A binder for this site on the Peregrin bromodomain faces a mixed chemical problem: it must cover hydrophobic side chains while accommodating acidic residues and exposed loop backbone. All structures and effects described here come from computational assessment of the interface, not from experiments.

Target sequence: MQLTPFLILLRKTLEQLQEKDTGNIFSEPVPLSEVPDYLDHIKKPMDFFTMKQNLEAYRYLNFDDFEEDFNLIVSNCLKYNAKDTIFYRAAVRLREQGGAVLRQA

Starting minibinder: GLSGMTEEELEAAIEALEALLEFVKEHGDPDDPETRAIILALKKAIIRLRYALDSQKRRRREAEEGQ

Here is the predicted structure of the unmutated complex.
Amino acid sequence: MQLTPFLILLRKTLEQLQEKDTGNIFSEPVPLSEVPDYLDHIKKPMDFFTMKQNLEAYRYLNFDDFEEDFNLIVSNCLKYNAKDTIFYRAAVRLREQGGAVLRQA
Amino acid sequence: GLSGMTEEELEAAIEALEALLEFVKEHGDPDDPETRAIILALKKAIIRLRYALDSQKRRRREAEEGQ
């Protein structure tokens, strides 16, 4: 697949994934000022804004790398947050709904 | 900043901002860019407050376990 159609597909896919995050919980990096111990637990933070920057910087040259970063948004949230939080529940929902988006891509 | 607020104060702030968010969503014009910007700002503030609250709860639990 040529680069331009592939990037167009990734942009559309990223938009569809963000539409599933209705609370905008994953739109921006976890705020380290409010969560100072976050990096003690999470080796590679990820969020949709960072994914957009990576996409436009040509850091996703195949679907696996793109999907890996999306899965990281989910897994980081499930790892850091307690199960009884809105963050954890939002990640479970995003995993389900985002998985459906990725299968159709 | 938010590190100086108690858990109770953070919970009250979250509740207040959630009520304001619902008010703006119900009464604001969704096609007005200013209304959309206010909604996004409120969502962002609530998310930051919830992270601050969860961080304080984690520190409190860790302190209790270290006794």

The 67-residue binder meets the target mainly through its second helix. Each step mutates the reference, meaning the best design so far.

Problem 1. What does Arg48His do in the binder's second helix?

Solution. It ranks better and becomes the reference. Arginine forms a salt bridge with target Glu34, whereas histidine rests against target Pro31. A compact ring on proline may suit this spot better than a flexible charged chain.

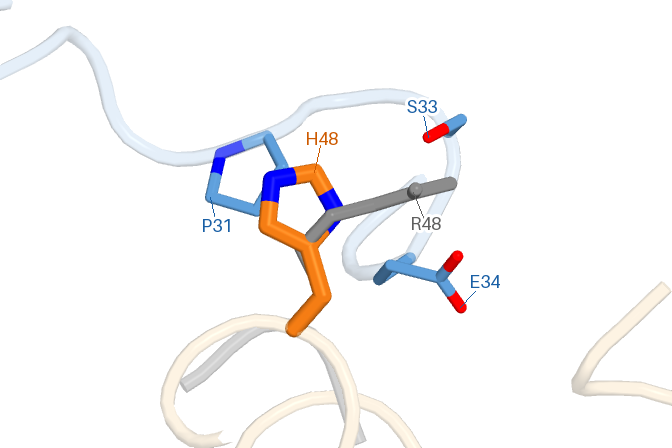
Arg48His near target Pro31, Ser33 and Glu34, with the old side chain gray, the new one orange and target residues blue. Dashes in these pictures mark polar contacts in a single prediction; the text goes by what most predictions agree on, which may be fewer bonds.

Problem 2. How does Arg58Lys, farther along that helix, fare?

Solution. The ranking hardly moves, so the reference stays. Arginine's hydrogen bond and packing with target Tyr80 give way to a salt bridge with target Asp37, apparently an even trade.

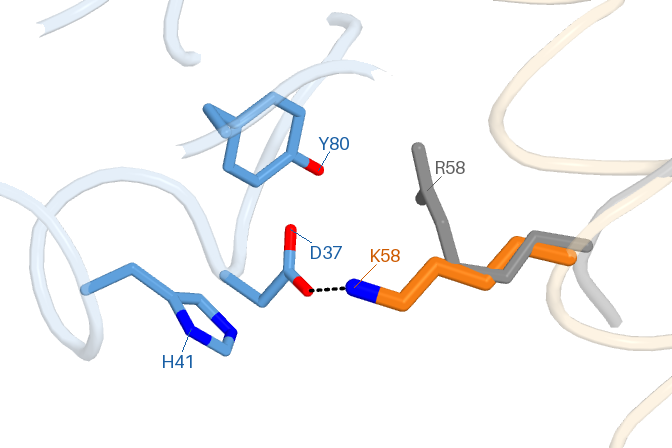
Arg58Lys beside target Asp37, His41 and Tyr80.

Problem 3. What follows from Ala12Gly in the first helix?

Solution. Predicted binding is about the same, and Ala12 remains. Neither residue makes steady contact with the target, although contacts shift at binder Lys43, Ile47 and Arg58.

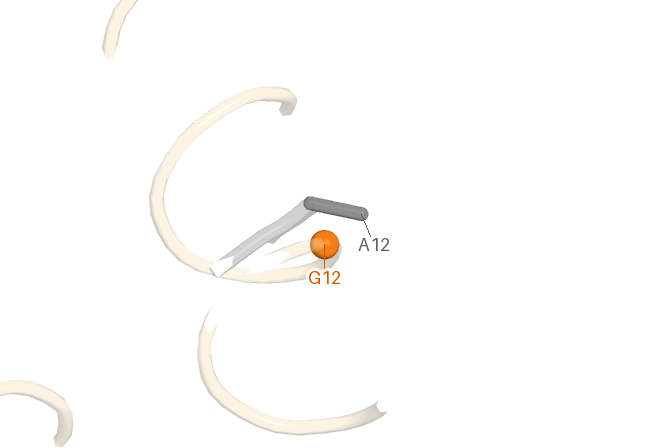
Ala12Gly, with no target residue near enough to draw.

Problem 4. How do Lys43Tyr, Tyr51Trp and Arg58Met rank together?

Solution. They rank far worse and are dropped. In the reference, Lys43 hydrogen-bonds to target Thr22 and Asn24, Arg58 to target Tyr80, and Tyr51 nestles among target Val30, Pro31, Val35 and Phe87. The mutant cannot be placed reliably. Lost hydrogen bonds or an oversized ring could be responsible.

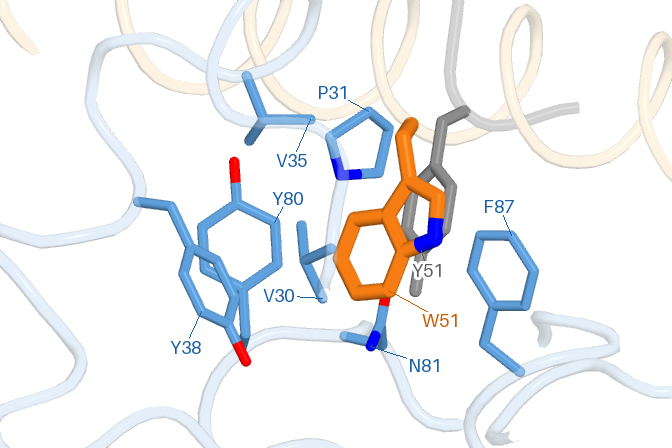
Tyr51Trp among target residues including Val30, Pro31, Val35 and Phe87.

Problem 5. What is the effect of His48Phe?

Solution. It is predicted to weaken binding, so histidine stays. Phenylalanine keeps the contact with target Pro31 and also presses against target Glu34. A nonpolar ring may be a poorer neighbour for that carboxylate, though contacts also shift elsewhere.

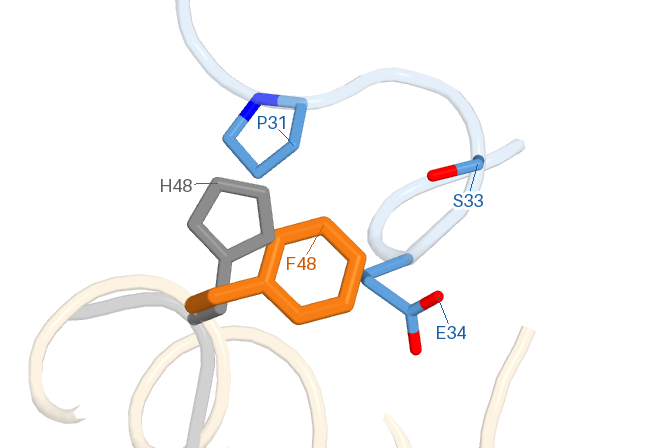
His48Phe beside target Pro31, Ser33 and Glu34.

Problem 6. What happens with Leu2Ile in the opening loop, plus His48Arg and Asp54Gln in the second helix?

Solution. They rank about level with the reference and are not kept. Ile2 lies against target Glu34 as leucine does, Arg48 adds a salt bridge to it, and binder position 54 only grazes the target either way. Binder Lys43 loses contacts, perhaps offsetting those gained.

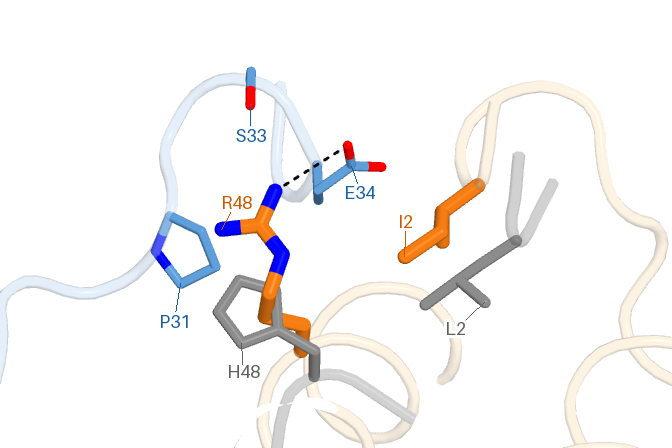
His48Arg and Leu2Ile with target Pro31, Ser33 and Glu34.

Problem 7. Where do Lys43Gln, His48Tyr and Tyr51Val leave the design?

Solution. The predicted loss is large, and the reference stands. No dependable binding arrangement emerges. Valine may be too short to fill Tyr51's hydrophobic niche, but the mutations also replace the binder's partners for target Thr22, Asn24 and Pro31, so the cause is not isolated.

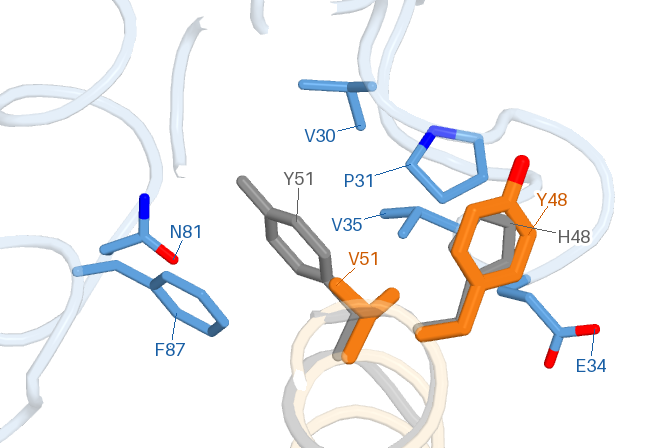
Tyr51Val and His48Tyr with target residues including Pro31, Glu34, Val35 and Phe87.

Problem 8. What do Ala52Arg, Asp54Tyr and Ser55Lys do in the second helix?

Solution. They are predicted to weaken binding greatly and are discarded. Binder Ala52 and Asp54 only brush the target, while Ser55 hydrogen-bonds to the backbone of target Glu34. Three larger side chains may crowd this stretch, but the mutant's placement is too uncertain to tell.

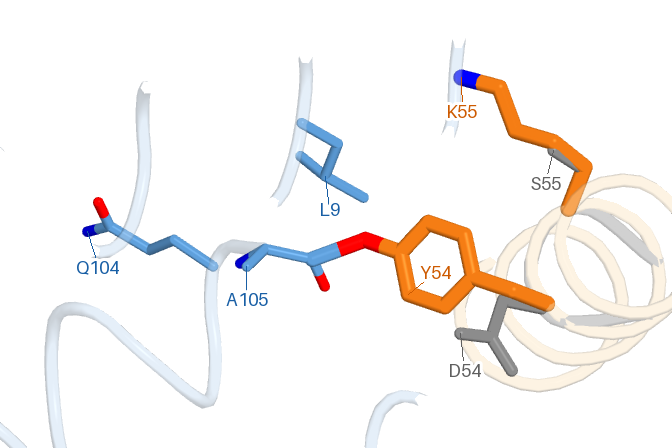
Asp54Tyr and Ser55Lys, with the old binder overlaid on the new pose, near target Leu9, Gln104 and Ala105.

Problem 9. How does the combination of Ala12Gly, His48Lys and Arg58Lys compare?

Solution. It ranks worse and is set aside. The lysines form salt bridges with target Glu34 and Asp37, replacing contacts with target Pro31 and Tyr80. Since the other two mutations are neutral alone, His48Lys is the likeliest cause, although the three may interact.

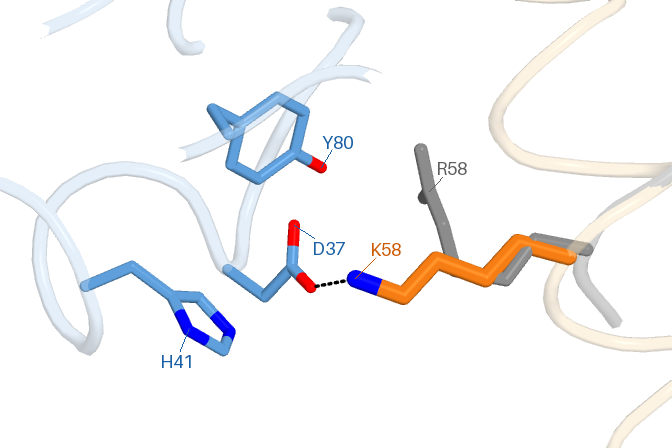
Arg58Lys with target Asp37, His41 and Tyr80.

Problem 10. What comes of Lys25Glu in the first helix, with Ile47Thr and Ser55Thr in the second?

Solution. They bring a predicted gain, and all three enter the reference. Binder position 25 has no steady target contact. Ile47 leans on target Ile25, whereas the smaller, more polar Thr47 only skims that loop and target Phe87. Thr55 preserves the hydrogen bond to the backbone of target Glu34, and binder Lys43 gains contact with target Gly23. These contacts do not clearly explain the gain.

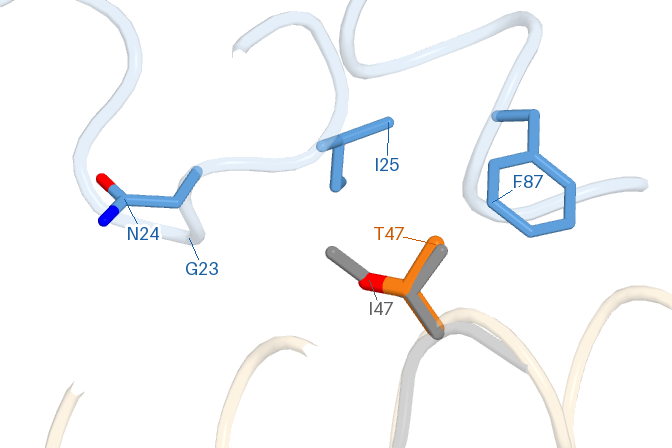
Ile47Thr near target Gly23, Asn24, Ile25 and Phe87.

Problem 11. How do Pro33Ala, His48Arg and Arg50Tyr, all in the second helix, fare?

Solution. Predicted binding is essentially unchanged, and the reference holds. Binder position 33 makes no steady contact, and Arg48 exchanges target Pro31 for a salt bridge with Glu34. Tyr50 covers target Ile86 and Phe87 as arginine does, suggesting that this contact needs no positive charge.

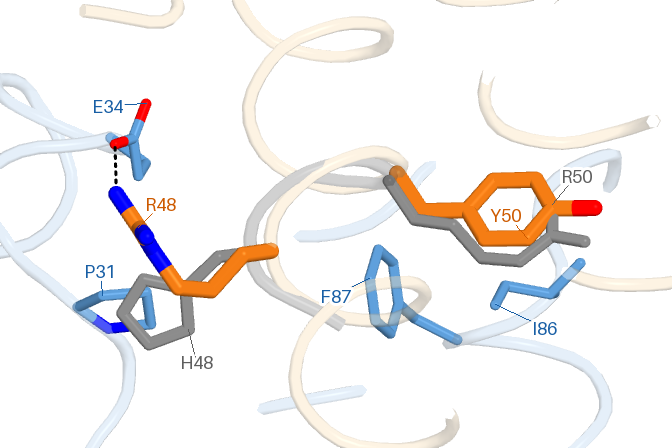
Arg50Tyr and His48Arg with target Pro31, Glu34, Ile86 and Phe87.

Problem 12. What results from Leu2His, Thr47Trp and Tyr51Glu?

Solution. The design ranks far worse and is not kept. It has no trustworthy placement, so its new contacts are unknown. Glutamate would put a charge in Tyr51's hydrophobic niche, and tryptophan may not fit where Thr47 skims the target, but neither is tested alone.

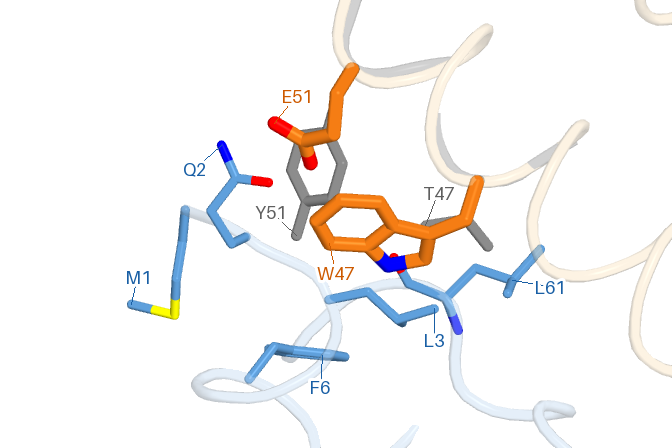
Thr47Trp and Tyr51Glu, with the old binder overlaid on the new pose, near target Met1, Gln2, Leu3, Phe6 and Leu61.

Problem 13. What is predicted for Thr47Asn, Tyr51Arg and Arg58Tyr?

Solution. A large predicted loss leaves the reference in place. Asn47 and Arg51 gain hydrogen bonds to the target backbone from Gly23 to Ile25, and Arg51 retains tyrosine's hydrophobic neighbours. However, Tyr58 loses arginine's links to target Asp37 and Tyr80, and binder Thr55 loses its hydrogen bond. Those losses, plus burying a charge, plausibly outweigh the new bonds.

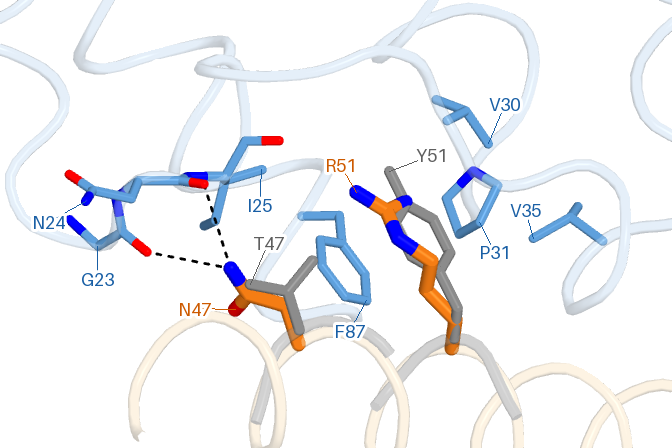
Tyr51Arg and Thr47Asn among target Gly23, Asn24, Ile25, Val30, Pro31, Val35 and Phe87.

Problem 14. How do Gly1Ser at the binder's tip and Lys44Arg and Arg50His in its second helix compare?

Solution. They are predicted to strengthen binding and are carried forward. Like glycine, Ser1 has no steady target contact. Arg44 keeps the salt bridge with target Glu28, and His50 still covers target Ile86 and Phe87. Binder Arg61 gains a salt bridge with target Asp84, which may help, but no single mutation can take the credit.

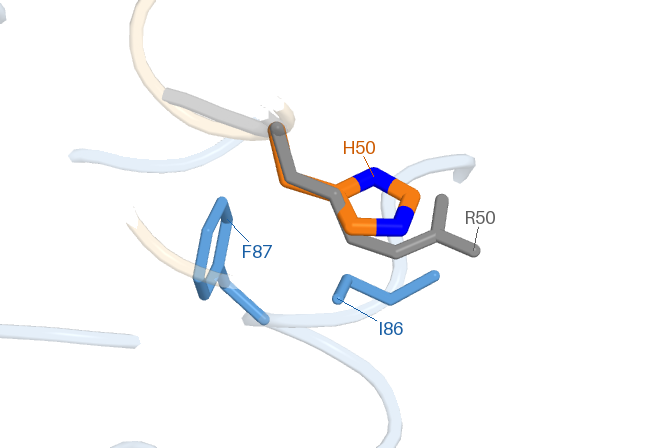
Arg50His against target Ile86 and Phe87.

This reference is the best design overall, ranking far better than the start, with a confidently predicted interface.

Its sequence: SLSGMTEEELEAAIEALEALLEFVEEHGDPDDPETRAIILALKRAITHLHYALDTQKRRRREAEEGQ

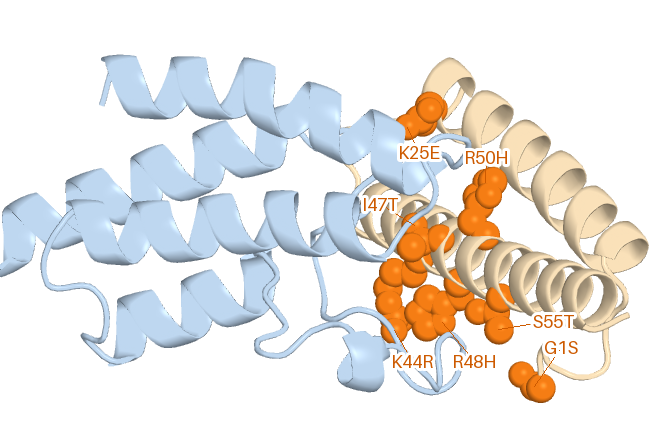
The whole final complex, with the target pale blue, the binder pale orange and side chains that differ from the start as orange spheres.

The predictions favor a helix that sets Tyr51 among target Val30, Pro31, Val35 and Phe87, flanked by compact rings: His48 on target Pro31 and His50 on target Ile86 and Phe87. Small hydroxyl-bearing side chains suit binder positions 47 and 55, although the threonines, like His50, are supported only by combined mutations. Around this core, binder Lys43 bonds to the backbone of target Thr22, while Arg44, Arg58 and Arg61 pair with target Glu28, Asp37 and Asp84, respectively.

The predictions disfavor phenylalanine and probably lysine at binder position 48, as well as enlarging positions 52, 54 and 55 together. They also argue for keeping Tyr51, since every design that replaces it ranks far worse, though always alongside other mutations.